User: What surface does this nanobody cover on its target, a Trm112 family protein from a Thermoproteota archaeon?

Target: MVDLRRRLLDVLACPACHHHPLKLEVHFEEEVEWSGQRPTRPLCERYCALNGGPLPEDPEICVECMRRDVVAGSLVCERCGRRYGISEGVPDLLIS

Starting binder: EVQLVESGGGQVETGGSLRLSCQASGSISSILATAWFRQRPGKEREFVATILSKKGITTYGSSVKGRFTISRDNAKSTVYLQMNSLKPEDTAVYYCYAIGRYGDSWGQGTQVTVSS

A model of the two together, with the target as the first chain:
């Protein structure tokens, strides 16, 4: 139920090199119901993981973002090349 | 519907330590992640640290790596930021931020001042 939302990439960094943003590769996602108020400004502070870049000018796209939970995929650090799996909606952001 | 209250700010000498607290109330089961941001004088807000609600996974900004630790106490609905080896550059207003299933919440901020 508490699965990865694209919005979380706005506050995630590579655990090894601390690079932001991590890139998201989605393998499986589920549509979920969202009934929050329609946003008048972008929900994120610095990175839009739905667009893969800058915050959108039209915040209506954030409604689509909030209706999707990422169940499986990968987070990729483009600085160091490390990949972190997402399974059952939980990113494995650990290094040994 | 989540309210956040920060505490623990204050003045400390260079090299000192402080622990900030962020207590959540309201719809706390909807919180997906809790983060700390800070705003230094004349600068834009910058990311400090995040803890995910699921499994307590943490990430940090590069400027605080190794000096700050984010943690949580679920029984108290509180997220902490332990700040060690403080430098004058850490002087800022620190904000607690919650990403929720249905919306976000910001705290009011707590001032941290690190003197030379």
């Amino acid at each position: 139920m508490v699965d990865l939302r694209r919005r979380l990439l706005d506050v995630l960094a590579c655990p090894a090199c601390h690079h932001h943003p991590l890139k998201l590769e989605v393998h499986f996602e589920e549509e979920v119901e969202w009934s929050g108020q329609r946003p008048t400004r972008p929900l994120c502070e610095r990175y839009c993981a739905l667009n893969g870049g800058p915050l959108p000018e039209d915040p209506e796209i954030c409604v689509e973002c909030m209706r999707r939970d990422v169940v499986a995929g990968s987070l990729v650090c483009e600085r160091c090349g490390r990949r972190y799996g997402i399974s059952e909606g939980v990113p494995d952001l650990l290094i040994s | 519907e989540v309210q956040l209250v920060e505490s623990g700010g204050g003045q400390v000498e260079t090299g000192g330590s402080l622990r900030l607290s962020c207590q959540a109330s309201g719809s706390i089961s909807s919180i997906l992640a809790t983060a700390w941001f800070r705003q230094r004088p004349g600068k834009e807000r910058e990311f400090v640290a995040t803890i995910l609600s699921k499994k307590g996974i943490t990430t940090y900004g590069s400027s605080v790596k190794g000096r700050f630790t984010i943690s949580r106490d679920n029984a108290k609905s509180t997220v902490y930021l332990q700040m060690n080896s403080l430098k004058p550059e850490d002087t800022a207003v620190y904000y607690c931020y919650a990403i929720g299933r249905y919306g976000d919440s910001w705290g009011q901020g707590t001032q941290v001042t690190v003197s030379s």

Expert: It covers a helix near the N-terminus, carrying target residues R7, L8 and V11, and the surrounding loops. Numbering is sequential along each chain, with no antibody scheme. Nothing is measured in a lab: structures and effects alike are computed predictions. Each candidate is built on the current lead and compared with it.

User: Are T50K, K55L, Y97M and R101F together favourable for binding?

Expert: No, they are predicted to be very unfavourable. In the starting binder, T50 in CDR2 hydrogen-bonds to the target's V11 backbone, and K55 rests on V90. In CDR3, Y97 hydrogen-bonds to target R7, and R101 forms a salt bridge with D69. The candidate has no reliable placement, and no mutation can be singled out.

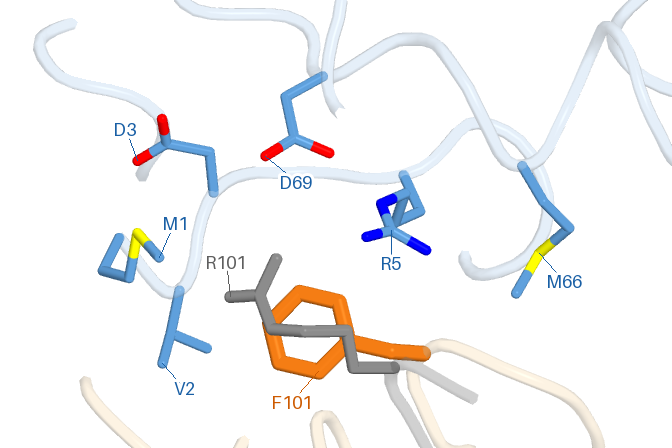
R101F near target R5 and D69, overlaid on the earlier pose, with the old side chain gray, the new one orange and target residues blue. In every panel, a dashed line is a polar contact in that particular model; the text goes by what most predictions agree on, which may be fewer bonds.

User: How would binding shift with T50F, Y97Q, I99W and D104Q?

Expert: It would likely weaken sharply. The binder's I99, in CDR3, fits against target R7, L8 and V11, while D104 pairs with R7's charge. No dependable pose emerges. Large rings at 50 and 99 may crowd the helix, and glutamine cannot keep the salt bridge.

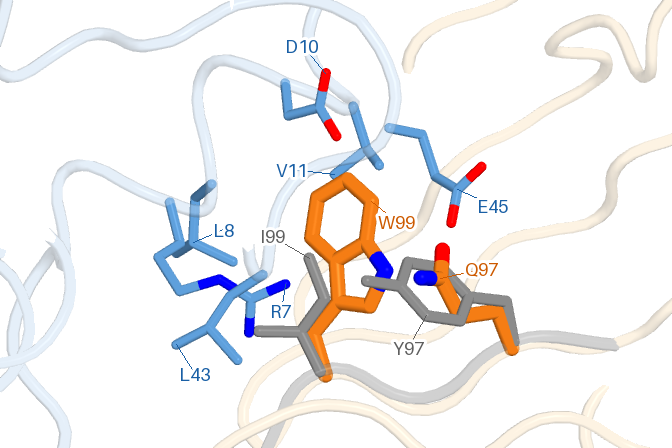
I99W and Y97Q near target R7, L8 and V11, overlaid on the earlier pose.

User: Do K54G and G100S do anything to binding?

Expert: Yes, they are predicted to weaken it. K54 in CDR2 has a salt bridge to target D3 and touches V90, while G100 in CDR3 grazes M66. Neither replacement holds a contact. Elsewhere, the binder loses K55's packing, T59's hydrogen bond to V11 and R101's salt bridge, suggesting a wider loosening.

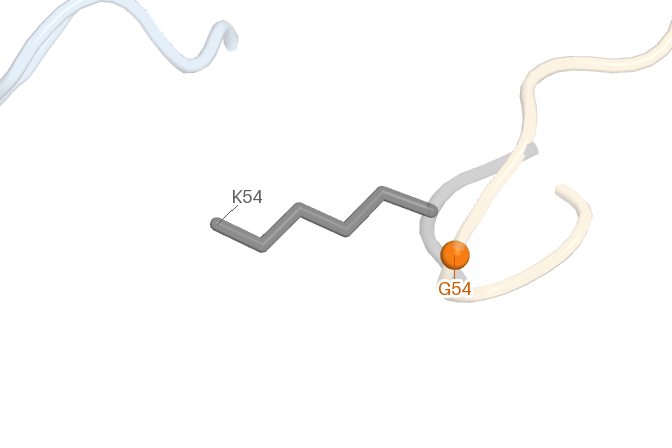
K54G, with the old binder overlaid on the new pose and no target residue close enough to draw.

User: Do T50D and D104P improve recognition of the target?

Expert: No, predicted recognition worsens greatly, with no convincing pose. Aspartate would put a charge against the target's hydrophobic V11, while proline removes the salt bridge to R7 and constrains the CDR3 backbone. Either could be responsible.

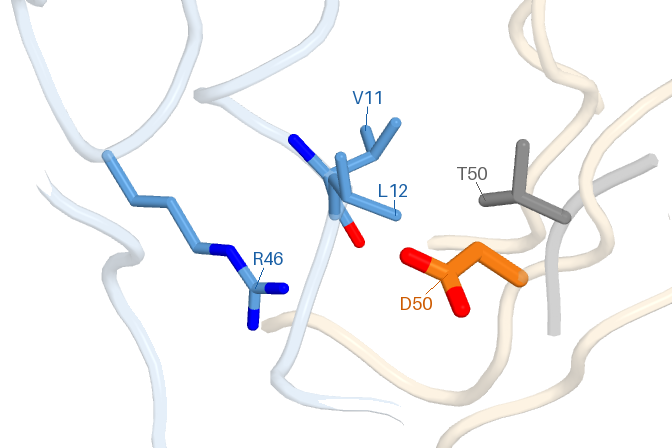
T50D beside target V11, L12 and R46.

User: Will the target be bound less tightly after A35W and R101Y?

Expert: Yes, far less tightly in the prediction, which finds no settled pose. A35 in CDR1 just brushes target V11, and tryptophan may not fit there. Tyrosine at 101 gives up the salt bridge to D69, but this pair cannot separate the effects.

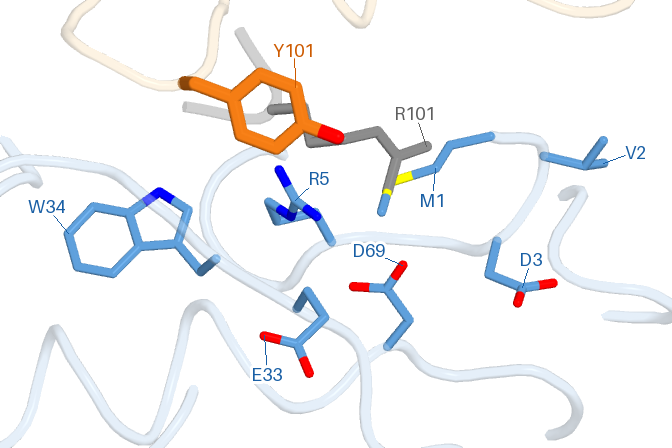
R101Y near target R5, W34 and D69.

User: Should I worry about L32P and L52K?

Expert: Yes, binding is predicted to worsen greatly. L32 in CDR1 lies against target V2, R5 and L8, and L52 in CDR2 against L12 and P91. The candidate cannot be placed with confidence. Proline may distort its loop, and lysine brings charge to a greasy patch.

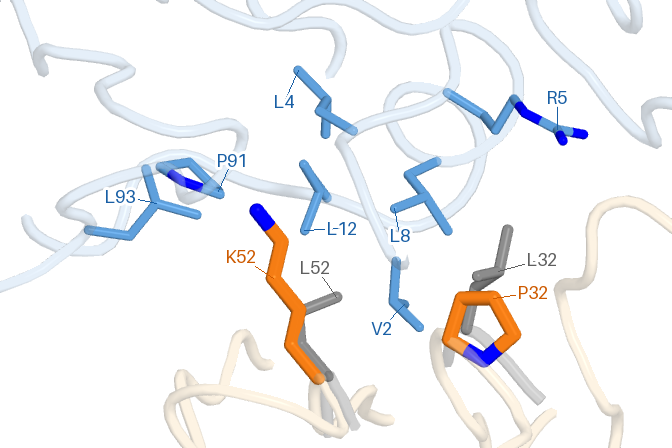
L32P and L52K near target V2, L8, L12 and P91, overlaid on the earlier pose.

User: Is the combination of L32E, K54R, G100L and R101Y favourable?

Expert: Yes, it is predicted to be favourable, and it becomes the current lead. Y101 packs against target V2, R5 and W34 and hydrogen-bonds to R5, replacing an arginine that paired with D69 but sat near R5's like charge. R54 trades the D3 salt bridge for contact with M1 and a hydrogen bond to V2's backbone. The backbones of L100 and G103 bond to R7.

E32 only skims the leucine's former partners, and the hydrogen bonds from Y97 to R7 and T59 to V11 disappear. Relieving repulsion near R5 may help, though credit belongs to the set. R101Y's presence here makes A35W the likelier earlier culprit.

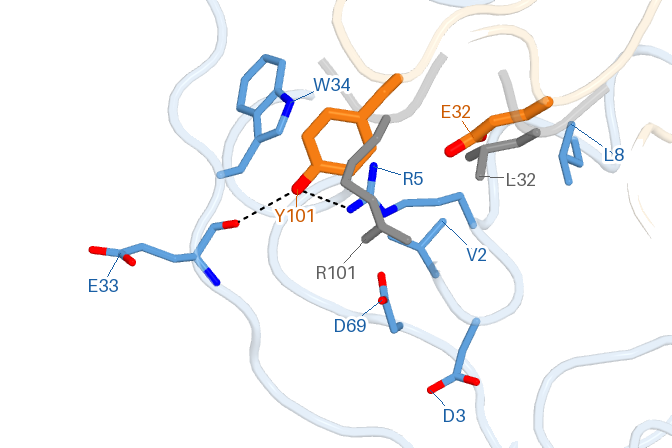
R101Y and L32E near target V2, R5, L8 and W34.

User: How would binding shift with T50I and Y97R?

Expert: It would likely fall steeply, and no reliable pose remains. Both original residues touch target V11. Isoleucine lacks the threonine hydroxyl that can bond to its backbone, and arginine would bring positive charge near target R7.

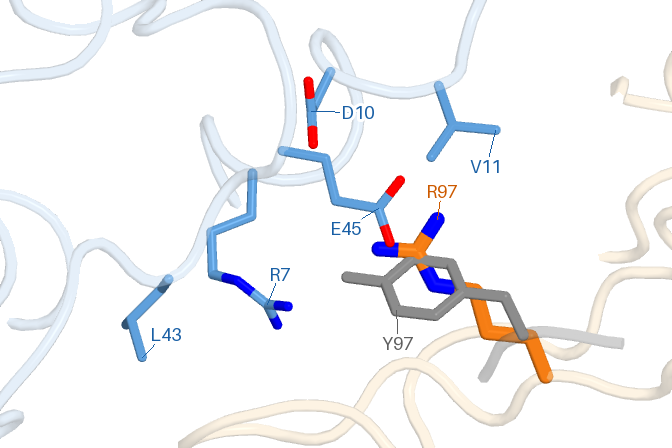
Y97R near target R7, V11 and E45.

User: Do R54S, I57P, T58S and Y97F affect binding?

Expert: Yes, they are predicted to weaken it greatly. S54 loses the arginine's hold on target M1 and V2, and Y101's hydrogen bond to R5 goes too. Yet P57 in CDR2 still meets L93, F97 still meets V11, and position 58 has no lasting contact either way. The binder's R45 even gains a salt bridge to target E45. The contacts don't fully explain so large a drop.

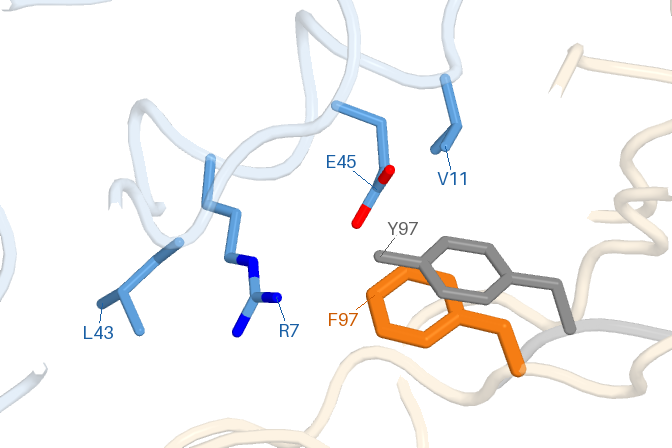
Y97F near target R7, V11, L43 and E45.

User: Do A33F, A35F, T58L and Y102H improve recognition?

Expert: No, predicted recognition is much poorer, without a trustworthy pose. Both CDR1 alanines lightly touch the target helix, so phenylalanines may be too large, echoing A35W. The candidate also replaces Y102 in CDR3, which packs against and hydrogen-bonds to target S35.

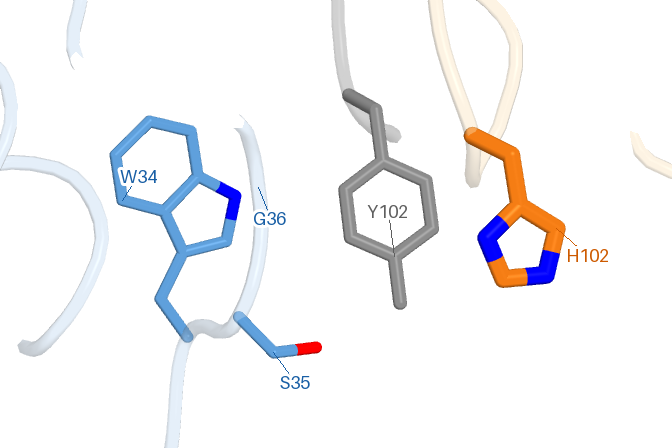
Y102H near target W34, S35 and G36, overlaid on the earlier pose.

User: Will binding be looser after L52A, I57L, T59R and D104N?

Expert: Yes, it is expected to be much looser, with no dependable placement. In CDR2, L52 covers target L12, I57 meets L93, and T59 hydrogen-bonds to A13's backbone. Alanine offers less hydrophobic surface, and arginine may overfill the threonine's place. D104's salt bridges to target R7 and R41 are also removed, so the cause is unresolved.

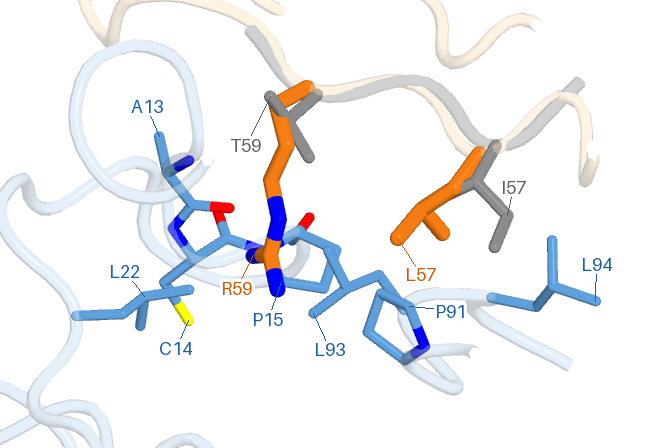
T59R and I57L near target A13, P15 and L93, overlaid on the earlier pose.

User: Are T34I, S53I, I99L and D104N cause for concern?

Expert: No, predicted binding stays about the same, and the current lead stands. Binder positions 34 in CDR1 and 53 in CDR2 hold no steady contact before or after. L99 keeps target R7 and L8 but loses V11. N104 exchanges its salt bridges for a hydrogen bond to target L43's backbone, while framework W106 gains one to E45. Those salt bridges appear dispensable here.

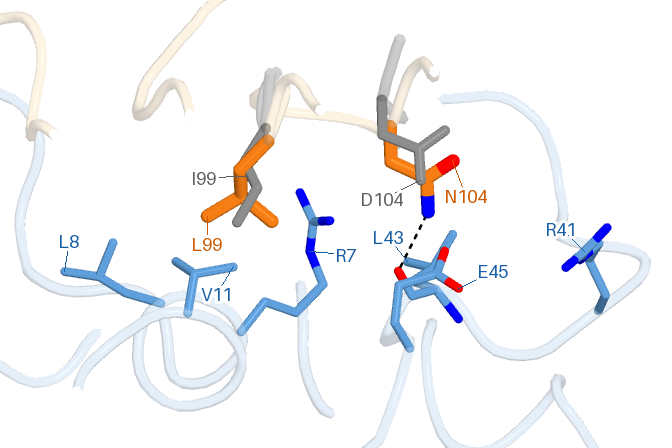
I99L and D104N near target R7, L8, V11 and L43.

User: Are L52D and I99T favourable?

Expert: No, they are predicted to be strongly unfavourable, leaving no credible pose. Both make hydrophobic contacts more polar, position 52 against target L12 and position 99 against the helix. That plausibly costs packing and makes water harder to shed.

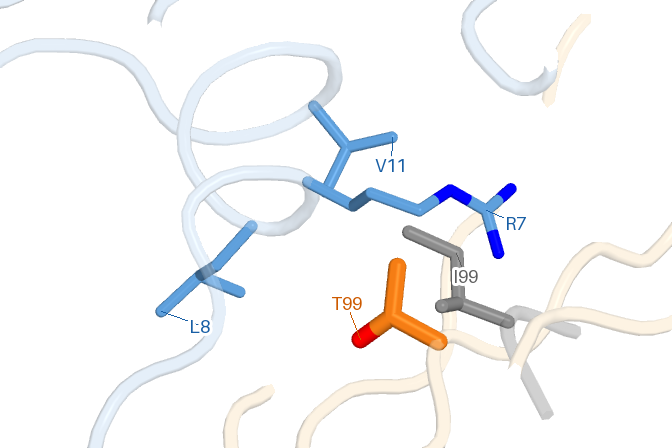
I99T beside target R7, L8 and V11.

User: How would binding shift with I99L and G103D?

Expert: It would probably not shift, so neither is kept. L99 again retains target R7 and L8 without V11. D103 in CDR3 preserves glycine's bond to R7, which uses the binder's backbone and needs no particular side chain. Y101 gains contact with target D69, while T59 loses its bond to A13.

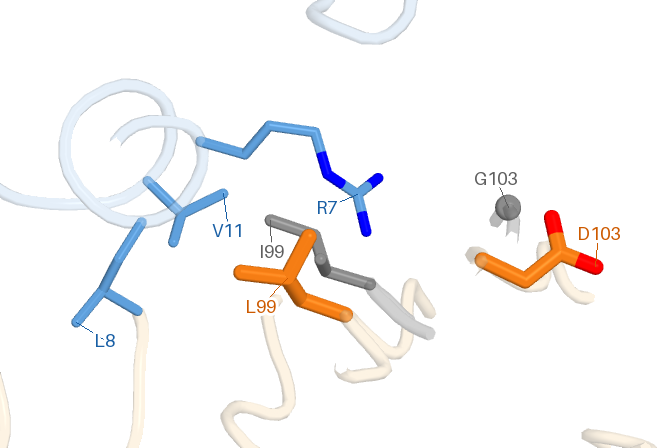
I99L and G103D beside target R7, L8 and V11.

User: Do T50S, K55N, Y97P and L100E change binding?

Expert: Yes, they are predicted to weaken it. S50 keeps threonine's hydrogen bond and packing with target V11, consistent with a small hydroxyl side chain suiting that spot. However, P97 leaves V11, N55 only grazes V90, and E100 loses the backbone bond to R7. The binder's I99 also slips off R7 and L8, suggesting a disturbed CDR3.

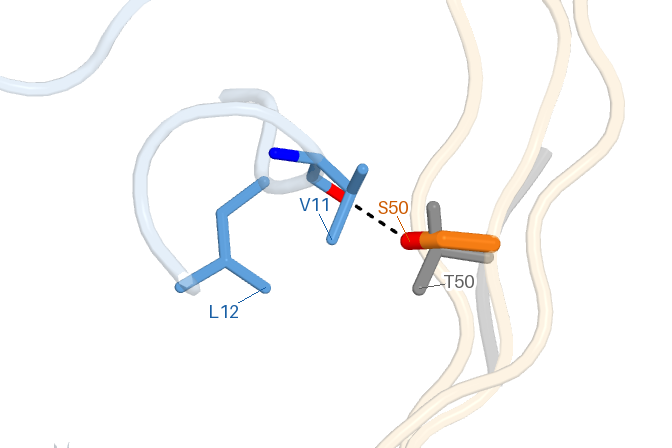
T50S beside target V11 and L12.

User: Do K55Y and D104N improve recognition?

Expert: Yes, predicted recognition improves, and this becomes the current lead. Y55 packs on target V90 as lysine did, with a ring that may suit valine better. N104 again gives up the R7 and R41 salt bridges for L43's backbone, and removes a negative charge near target E45. The binder's W106 bonds to E45 and F37 reaches R46, though R54 leaves M1. D104N also appears in a neutral candidate and a much poorer one, so neither mutation earns sole credit.

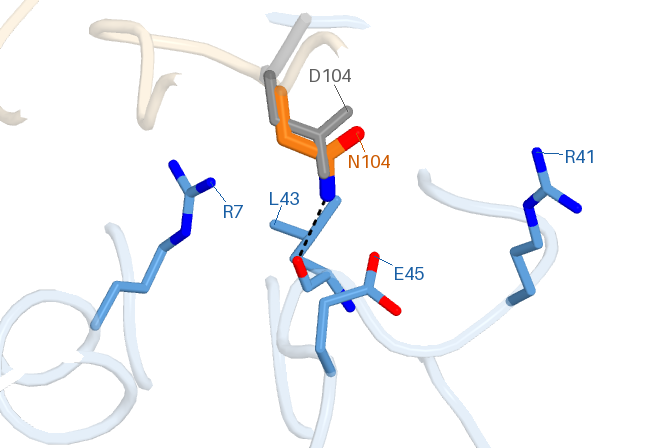
D104N among target R7, R41, L43 and E45.

User: Will the target be held less tightly after I57L, T59K, Y97V and Y101S?

Expert: Yes, far less tightly by prediction, with no reliable pose. In the current lead, I57 meets target L93, T59 bonds to the V11 and A13 backbone, Y97 lies against V11 and E45, and Y101 holds R5. Losing both rings and lengthening position 59 could each contribute.

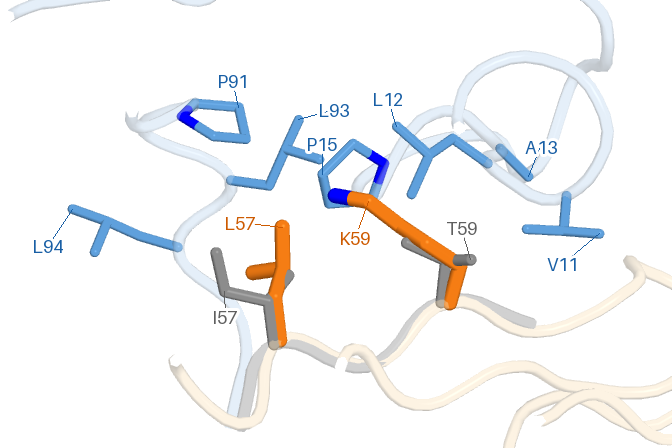
T59K and I57L near target V11, A13 and L93, overlaid on the earlier pose.

User: Which design is best overall, and what does this target want?

Expert: The best carries L32E, K54R, K55Y, G100L, R101Y and D104N. Its predicted binding is far better than the start's, with moderate confidence in the interface.

Final binder: EVQLVESGGGQVETGGSLRLSCQASGSISSIEATAWFRQRPGKEREFVATILSRYGITTYGSSVKGRFTISRDNAKSTVYLQMNSLKPEDTAVYYCYAILYYGNSWGQGTQVTVSS

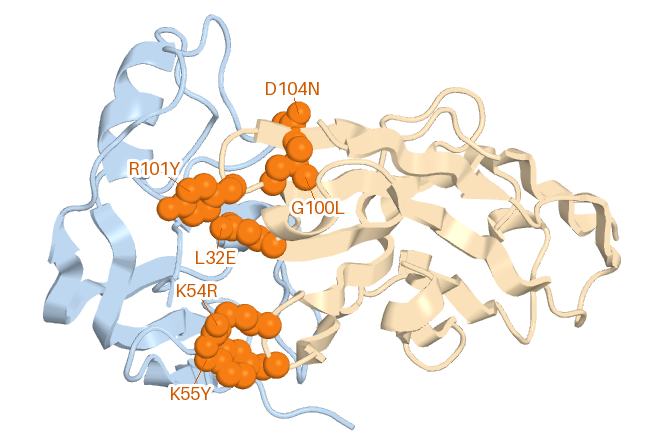
The final complex, with the target pale blue, the binder pale orange and the changed side chains as orange spheres.

The predictions favor a close hydrophobic fit around target V11, supplied by the binder's A35, F37, F47, Y97 and I99, with leucine tolerated at 99. They favor small hydroxyl side chains at binder positions 50 and 59 to bond with the V11 and A13 backbone, and nonpolar surfaces at 52, 55 and 57 for target L12, V90 and L93.

Around that core, the favored design meets target R5 with Y101 and a salt bridge from E32, R7 with CDR3 backbone bonds, L43 with neutral N104, and E45 with W106.

Since every mutation comes in a group, the cautions are inferences. The predictions argue against bulk at binder positions 33, 35, 50 and 59, charge at 50 and 52, small residues at 54, and replacing Y97 or putting tryptophan or threonine at 99.